# Reading a nanobody's interface with PqqD, swap by swap

The target was coenzyme PQQ synthesis protein D (PqqD) from Microbacteriaceae, and the binder was a 116-residue nanobody. Every structure and outcome here was computed, and none comes from a laboratory experiment.

Target sequence: MRVADGVGIEVDGDVVYAAPLPDGPIMVLQGVAALIWTVSAGLERGDVAGVVAERTGADVASIRADIDAFLREMLERGLLVED

Starting design: EVQLVESGGGLVQAGGSLRLSCAASGSVTDILFAGWYRQAPGKQRVVVASILGEALTDYSNSVKGRFTISRDNAKNTVYLQMNSLKPEDTAVYYCWLETASGGLYWGQGTQVTVSS

Backbone model:
Amino acid sequence: MRVADGVGIEVDGDVVYAAPLPDGPIMVLQGVAALIWTVSAGLERGDVAGVVAERTGADVASIRADIDAFLREMLERGLLVED
Amino acid sequence: EVQLVESGGGLVQAGGSLRLSCAASGSVTDILFAGWYRQAPGKQRVVVASILGEALTDYSNSVKGRFTISRDNAKNTVYLQMNSLKPEDTAVYYCWLETASGGLYWGQGTQVTVSS
Repeated sequence: MRVADGVGIEVDGDVVYAAPLPDGPIMVLQGVAALIWTVSAGLERGDVAGVVAERTGADVASIRADIDAFLREMLERGLLVED
Repeated sequence: EVQLVESGGGLVQAGGSLRLSCAASGSVTDILFAGWYRQAPGKQRVVVASILGEALTDYSNSVKGRFTISRDNAKNTVYLQMNSLKPEDTAVYYCWLETASGGLYWGQGTQVTVSS
């Protein structure tokens, strides 16, 4: 997965700001959402949940649906794309 | 437009507990993720807890094991249970939420003061 073309990214500490340029609404990714965003870069969509589970100490089966829903939203908004 | 109302703050002695509530006013139907951050006097805001979906939570190292975030979808309310409070937890606590429609909202904050 990677950031879609035409999307602006700014990182301020642990916060990720993502917006379709030039006038798209800014999405502010904080906390666990910023973690998922950061981890997803360079991973296949199906691999993201496993890495997040390892980072958070969560059971992957418990969080997979939530991660899949978040990634679907990022794809639908055109913020992320699959390779 | 959504407005968030925090409550549950106050003065507590070190070692005590508080439970913060963040209720969304209006018709919020699709919370994507939410969380709490705090700002102490003269310091920058720091994210302390976040939740995505039902079960995916993350915490700052300074509060891990002491604070628990949860949400009640039926009431569009986000909670922060704060246990084993310390003077360094003294801050204004803000909740935020972001909707699937792309709205980002945060409240006016609730003061938490932990006396030694």

Residues are numbered sequentially along each chain, without an antibody numbering scheme. Swaps always refer to the binder.

The starting design sat across both helices and strands of the target. In the binder's first loop, CDR1, Phe33 lay against target Met27, Leu29, Ala33 and Phe70. CDR2 covered the helices, with Leu52 on target Ala33, Asp66 and Phe70, Leu56 among aliphatic side chains, and backbone hydrogen bonds to target Asp66. CDR3 reached target Met27, Val28, Gln30 and Arg77.

A script chose the swaps, making each mutant from the current lead, the best design up to that point.

## 1. L104N

Binder Leu104, in CDR3, rested on target Val28. Predicted binding rose sharply with L104N, which became the current lead.

Asn104 kept that contact. Elsewhere, binder Leu56 gained a backbone hydrogen bond to target Asp66, and binder Phe33 left target Met27. A small amide may suit this spot beside a strand, but the contacts hardly explain so large a gain.

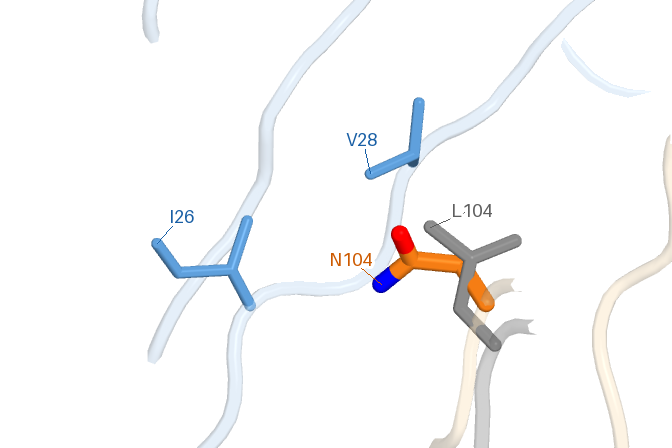
L104N near target Ile26 and Val28, with the old side chain gray, the new one orange and target residues blue. Throughout, dashed lines are the polar contacts of just the one model drawn; only those that persist from model to model count as bonds in the text.

## 2. L56M, A100S, S101R

Binder Leu56 touched target Val32, Ile36, Val52, Ile63 and Ile67. In CDR3, Ala100 made a backbone hydrogen bond to target Arg77, which binder Ser101 only grazed. With these swaps, the binder was predicted to hold the target more firmly, and all three were kept.

Met56 traded target Ile36 for Thr56, while the contacts with Arg77 stayed the same. Flexible methionine may fit this hydrophobic patch well, though no swap was isolated.

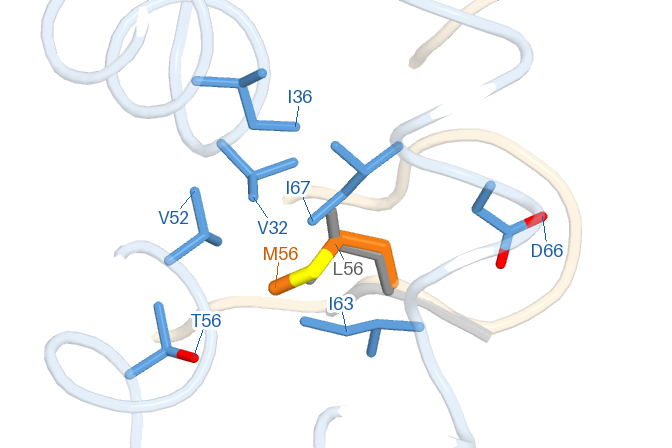
L56M among target Val32, Ile36, Val52, Thr56, Ile63 and Ile67.

## 3. G53H

Binder Gly53, in CDR2, only brushed target Asp66. The model reported greatly impaired binding for G53H, and it was dropped.

His53 reached target Asp66 and Ala69, but binder Ser50, Leu52 and Phe33 each lost a contact. The added ring probably nudged the loop out of place.

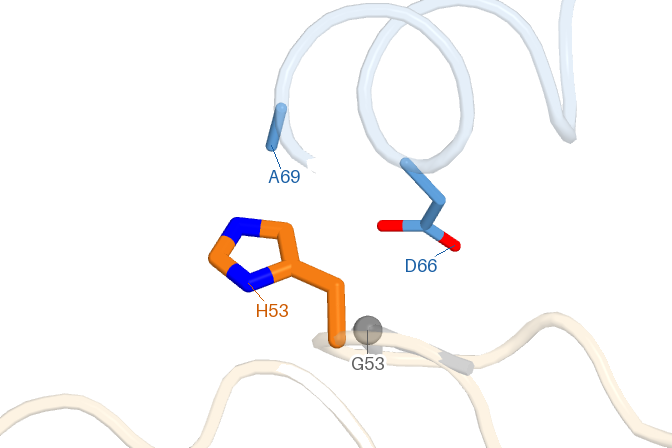
G53H beside target Asp66 and Ala69.

## 4. A55R

Binder Ala55 hydrogen-bonded through the backbone to target Asp66. The computed affinity of the A55R variant came out ahead, making it the current lead.

Arg55 kept that bond and added no contact. A positive charge near the acidic Asp66 may have helped, although no salt bridge appeared.

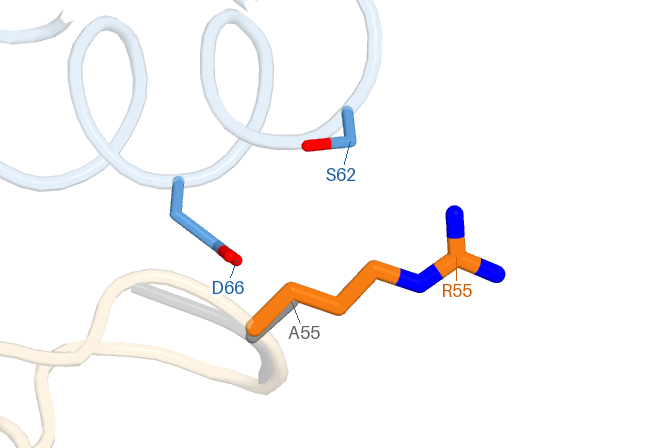
A55R near target Ser62 and Asp66.

## 5. R55G, M56L, E98L

Binder Arg55 and Met56 made backbone bonds to target Asp66, and Met56 filled the aliphatic patch. Binder Glu98, in CDR3, touched target Met27, hydrogen-bonded to the Val28 backbone and formed a salt bridge with Arg77. The binder bearing these swaps was predicted to underperform the current lead badly, and was set aside.

The model could not place it reliably on the target, and this mutant alone could not show which swap was responsible.

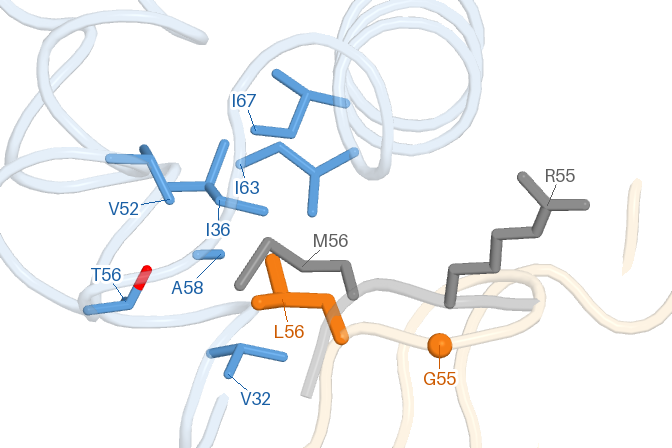
M56L and R55G near target Val32, Ile36, Val52, Ile63 and Ile67.

## 6. S50T, L52T, R55I

These swaps all fell in CDR2. Ser50 lay on target Gly31 and Val32, bonding to the Val32 backbone. Binder Leu52 touched target Ala33, Ile36, Asp66 and Phe70, and binder Arg55 had its backbone bond to that aspartate. The combination seemed to hurt predicted binding severely and was discarded.

No dependable pose emerged. All three new residues branch at the beta carbon, which may have crowded the loop.

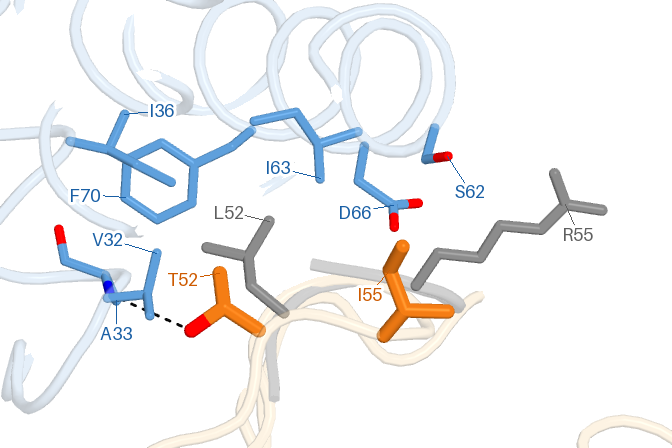
L52T and R55I near target Val32, Ala33, Ile36, Asp66 and Phe70.

## 7. L32I, F33Y, I51P

Binder Leu32 touched target Phe70 and Glu73, and binder Phe33 spanned target Met27, Val28, Leu29, Ala33 and Phe70. Binder Ile51 skimmed target Val32. Predicted binding fell steeply, so the current lead stayed.

The mutant's placement was uncertain. Tyrosine could have pushed a hydroxyl into a hydrophobic site, or proline could have distorted the start of CDR2.

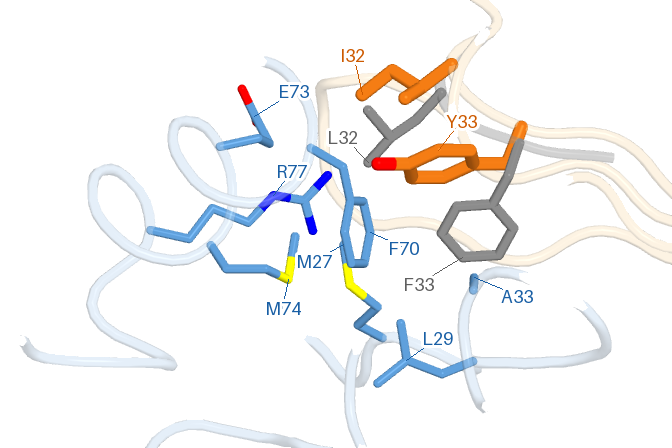
F33Y and L32I, laid onto the earlier design's pose, near target Met27, Leu29, Ala33, Phe70 and Glu73.

## 8. F33V

Binder Phe33 bridged the target's strand at Met27 to Leu29 and its helical Ala33 and Phe70. With F33V, the modelled binder held the target less firmly, and the swap was not kept.

Of those partners, Val33 reached only Ala33. Binder Glu98 also shifted, losing target Met27 and the Arg77 salt bridge. Valine was probably too small to span the site.

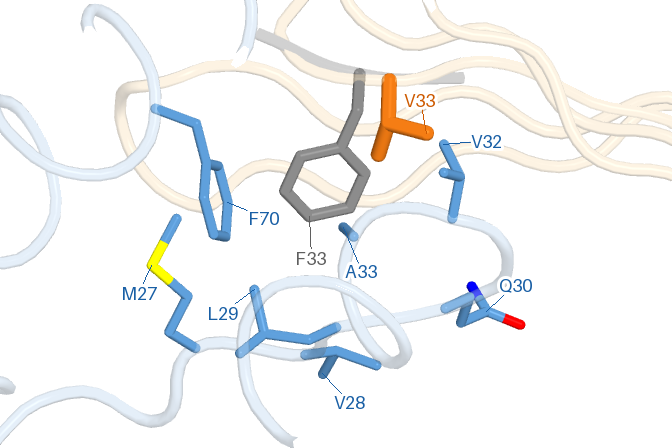
F33V facing target Met27, Val28, Leu29, Ala33 and Phe70.

## 9. E98L

Binder Glu98 engaged target Met27, the Val28 backbone and Arg77. The model indicated heavily impaired binding for E98L, which was rejected.

It found no convincing pose. Leucine's side chain can form neither a hydrogen bond nor a salt bridge, so a polar anchor was probably lost. This swap alone could account for mutant 5.

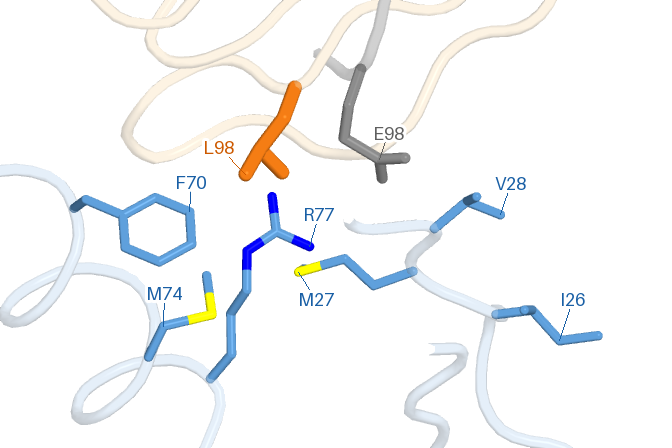
E98L near target Met27, Val28 and Arg77.

## 10. L52M

Binder Leu52 nestled against target Ala33, Ile36, Asp66 and Phe70. The L52M variant came out far behind the current lead in predicted affinity and went no further.

Its position on the target was unresolved. Methionine is also hydrophobic, so the site probably depended on leucine's particular shape.

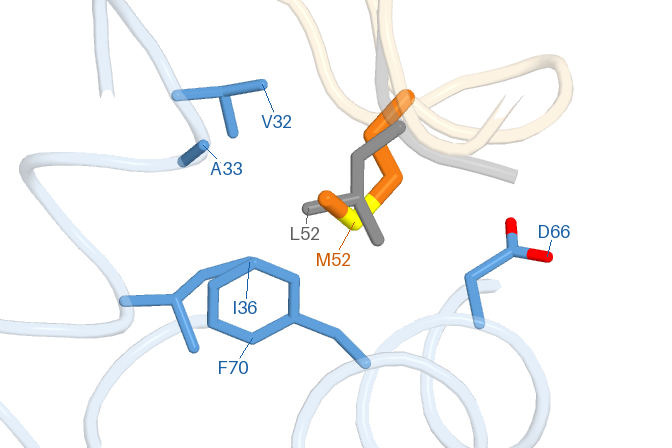
L52M among target Val32, Ala33, Ile36, Asp66 and Phe70.

## 11. D30R, G102I, G103Q

Binder Asp30, in CDR1, and Gly103, in CDR3, had no lasting target contact. Binder Gly102 lightly touched target Ile26 and Arg77. The binder bearing these swaps outperformed the current lead in the prediction and replaced it.

Arg30 formed a salt bridge with target Glu73, and binder Ile102 settled on target Pro25, Met27 and Arg77. Binder Gln103 stayed uninvolved. Binder Glu98 lost its salt bridge and Thr99 its backbone bond, both to target Arg77, while binder Asn104 lost a bond to the target's Ile26 backbone. The new charge pair and packing plausibly outweighed these losses together.

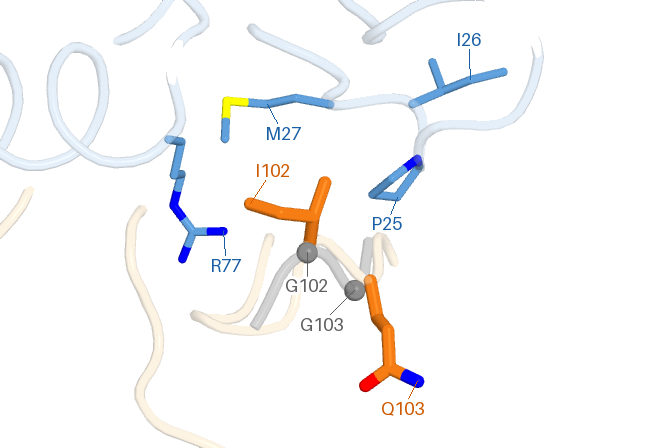
G102I and G103Q near target Pro25, Ile26, Met27 and Arg77.

## 12. M56L, I102G, N104D

Binder Met56 occupied the aliphatic patch, Ile102 covered target Pro25, Met27 and Arg77, and binder Asn104 touched target Val28. These swaps seemed to hurt computed binding greatly, and none was carried forward.

Leu56 regained target Ile36 but lost Thr56, and binder Gly102 gave up the isoleucine's packing. Binder Asp104 still touched target Val28, but binder Glu98 lost its bond to that backbone. Reduced packing and the new negative charge were both plausible causes.

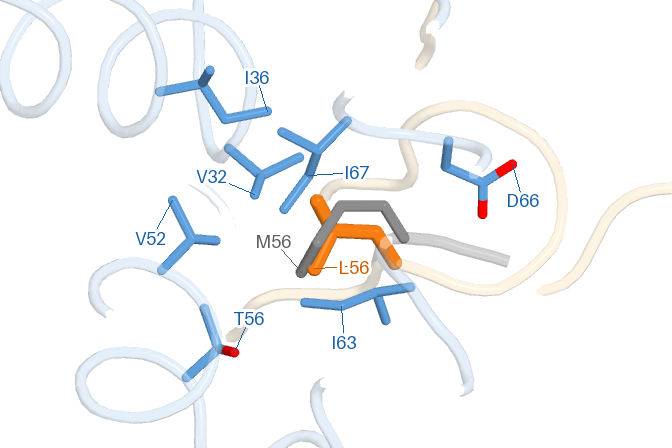
M56L among target Val32, Ile36, Val52, Thr56, Ile63 and Ile67.

## 13. F33L

The ring of binder Phe33 still contacted target Met27, Val28, Leu29, Ala33 and Phe70. Predicted binding went down sharply with F33L, leaving the current lead unchanged.

Like valine, leucine retained only target Ala33, and binder Glu98 again lost target Met27. The site appeared to need a broad ring's reach.

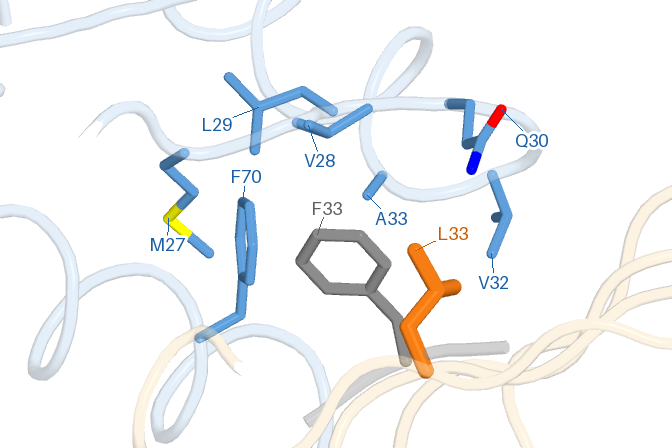
F33L facing target Met27, Val28, Leu29, Ala33 and Phe70.

## 14. F33L, S100T, I102G

Binder Phe33 and Ile102 both touched target Met27, and binder Ser100 had a backbone bond to target Arg77. With these swaps, the binder was expected to hold the target far less firmly, so they were dropped.

Thr100 kept its bond, but Leu33 and Gly102 shed most of the packing, and binder Arg30 lost its salt bridge. F33L had caused a large predicted drop by itself, so this says little about the other swaps.

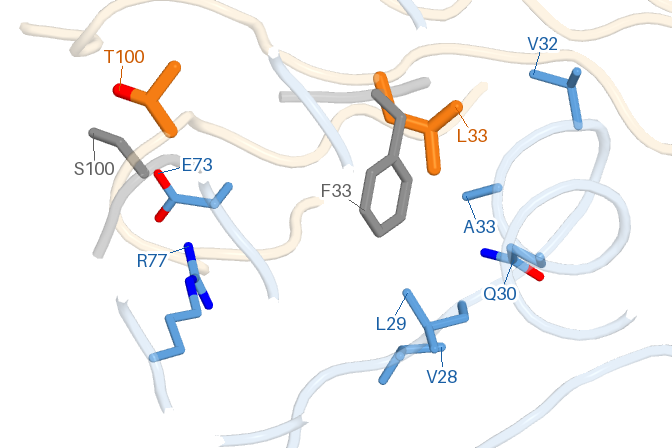
F33L and S100T near target Val28, Leu29, Ala33, Glu73 and Arg77.

## 15. L32K

Binder Leu32 now made only glancing contact with target Met27, Glu73 and Arg77. The model gave strongly impaired binding for L32K, and it was not adopted.

Lys32 formed a salt bridge with target Glu73, but binder Arg30 lost its own, and binder Phe33 slipped off target Met27 and Val28. The lysine apparently competed for an existing partner while disturbing the neighboring ring.

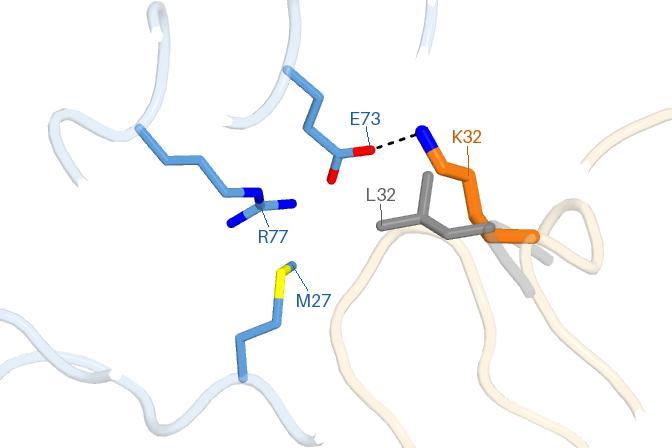
L32K near target Met27, Glu73 and Arg77.

## 16. I51F, L52I, T57Y

Binder Ile51 and Thr57 grazed target Val32 and Thr56, respectively, while binder Leu52 touched target Ala33, Ile36, Asp66 and Phe70. The variant's modelled affinity came out far behind, and the current lead remained.

Ile52 exchanged target Asp66 for Val32 and Ile67, and neither new aromatic residue gained a contact. Binder Ser50 lost its packing against target Val32. CDR2 may have shifted, but no single swap could be blamed.

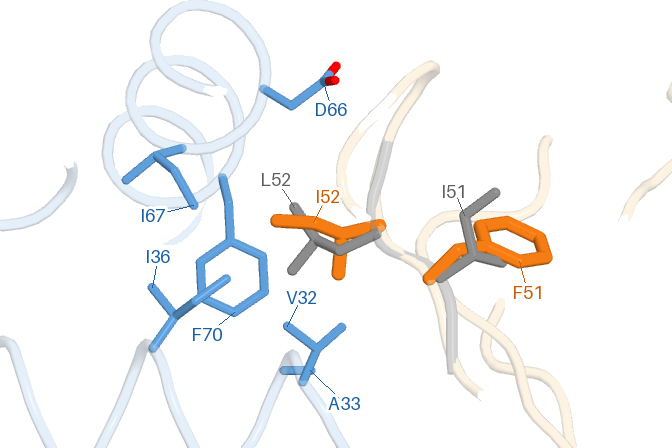
L52I and I51F near target Val32, Ala33, Ile36, Ile67 and Phe70.

## 17. G53I, D58L, E98P

Binder Gly53 brushed target Asp66, and binder Asp58 rested on target Val32 and Thr56. Binder Glu98 held target Met27 and the Val28 backbone. The binder bearing these swaps greatly underperformed the current lead in the model and was discarded.

Ile53 pressed on target Asp66 and Ala69, as histidine had. Binder Leu58 lost target Thr56, and binder Pro98 lost the hydrogen bond. Earlier single swaps made positions 53 and 98 the likelier causes.

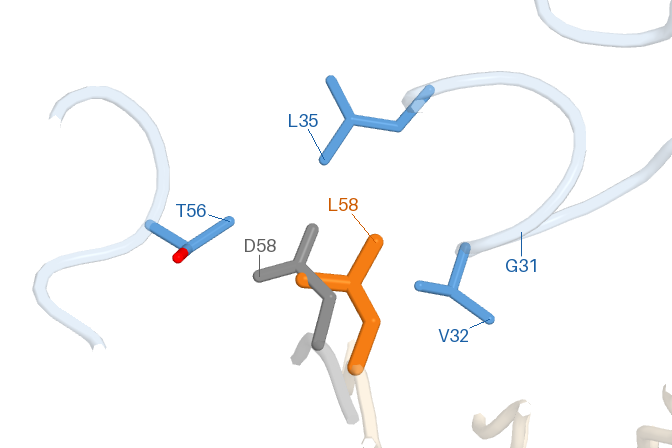
D58L near target Gly31, Val32, Leu35 and Thr56.

## 18. I51L

Binder Ile51 had only marginal contact with target Val32. I51L seemed to hurt predicted binding substantially and was not kept.

Leu51 touched the target just as lightly, so the contacts do not explain the result. Isoleucine may support the shape of CDR2 from within, which would also fit the proline and phenylalanine mutants.

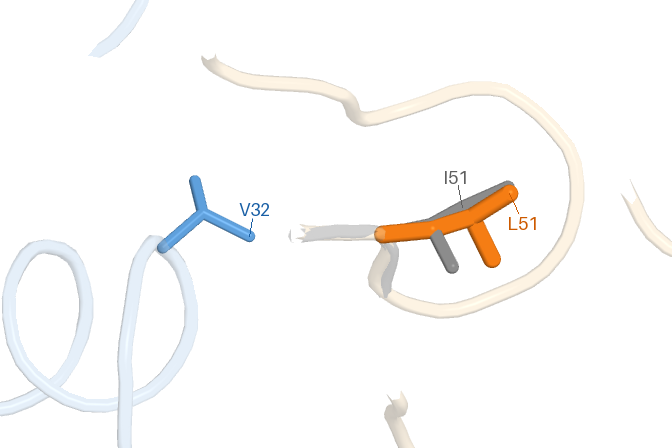
I51L beside target Val32.

## The best design and what this target wants

Mutant 11 was the best overall, with much stronger predicted binding than the start and a confidently modelled interface. It carried D30R, A55R, L56M, A100S, S101R, G102I, G103Q and L104N.

Final design: EVQLVESGGGLVQAGGSLRLSCAASGSVTRILFAGWYRQAPGKQRVVVASILGERMTDYSNSVKGRFTISRDNAKNTVYLQMNSLKPEDTAVYYCWLETSRIQNYWGQGTQVTVSS

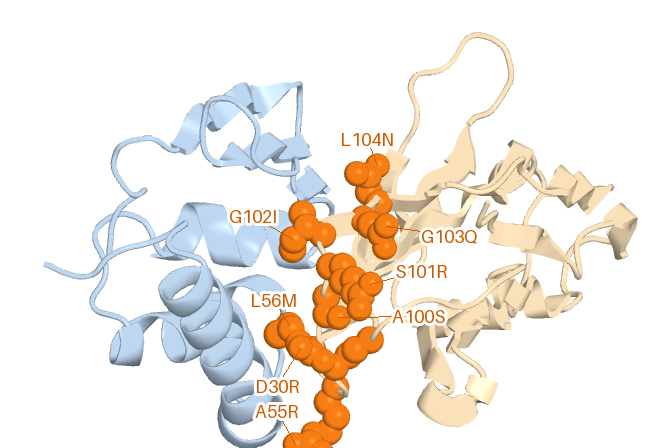
The whole final complex, with the target pale blue, the binder pale orange and side chains that differ from the start as orange spheres.

The predictions favored a closely fitted hydrophobic center: binder Phe33 spanning the target's strand and helices, and binder Leu52 against target Ala33, Ile36 and Phe70. Binder Met56 in the aliphatic patch and Ile102 over target Pro25 and Met27 added to it, although neither was tested alone.

Around that center, they favored polar partners. Binder Glu98 bonded to the target's Val28 backbone, and its salt bridge proved dispensable. Binder Ser50 bonded to the target's Val32 backbone, and CDR2 made backbone bonds to target Asp66. Arginine was preferred to alanine at binder position 55, and asparagine to leucine at 104. Binder Arg30, introduced with other swaps, paired with target Glu73.

The predictions disfavored smaller aliphatic residues at binder position 33, bulk in place of Gly53, a nonpolar residue at 98 and a competing lysine at 32. They also favored leaving binder Ile51 and Leu52 alone, since even conservative swaps there carried a large computed cost.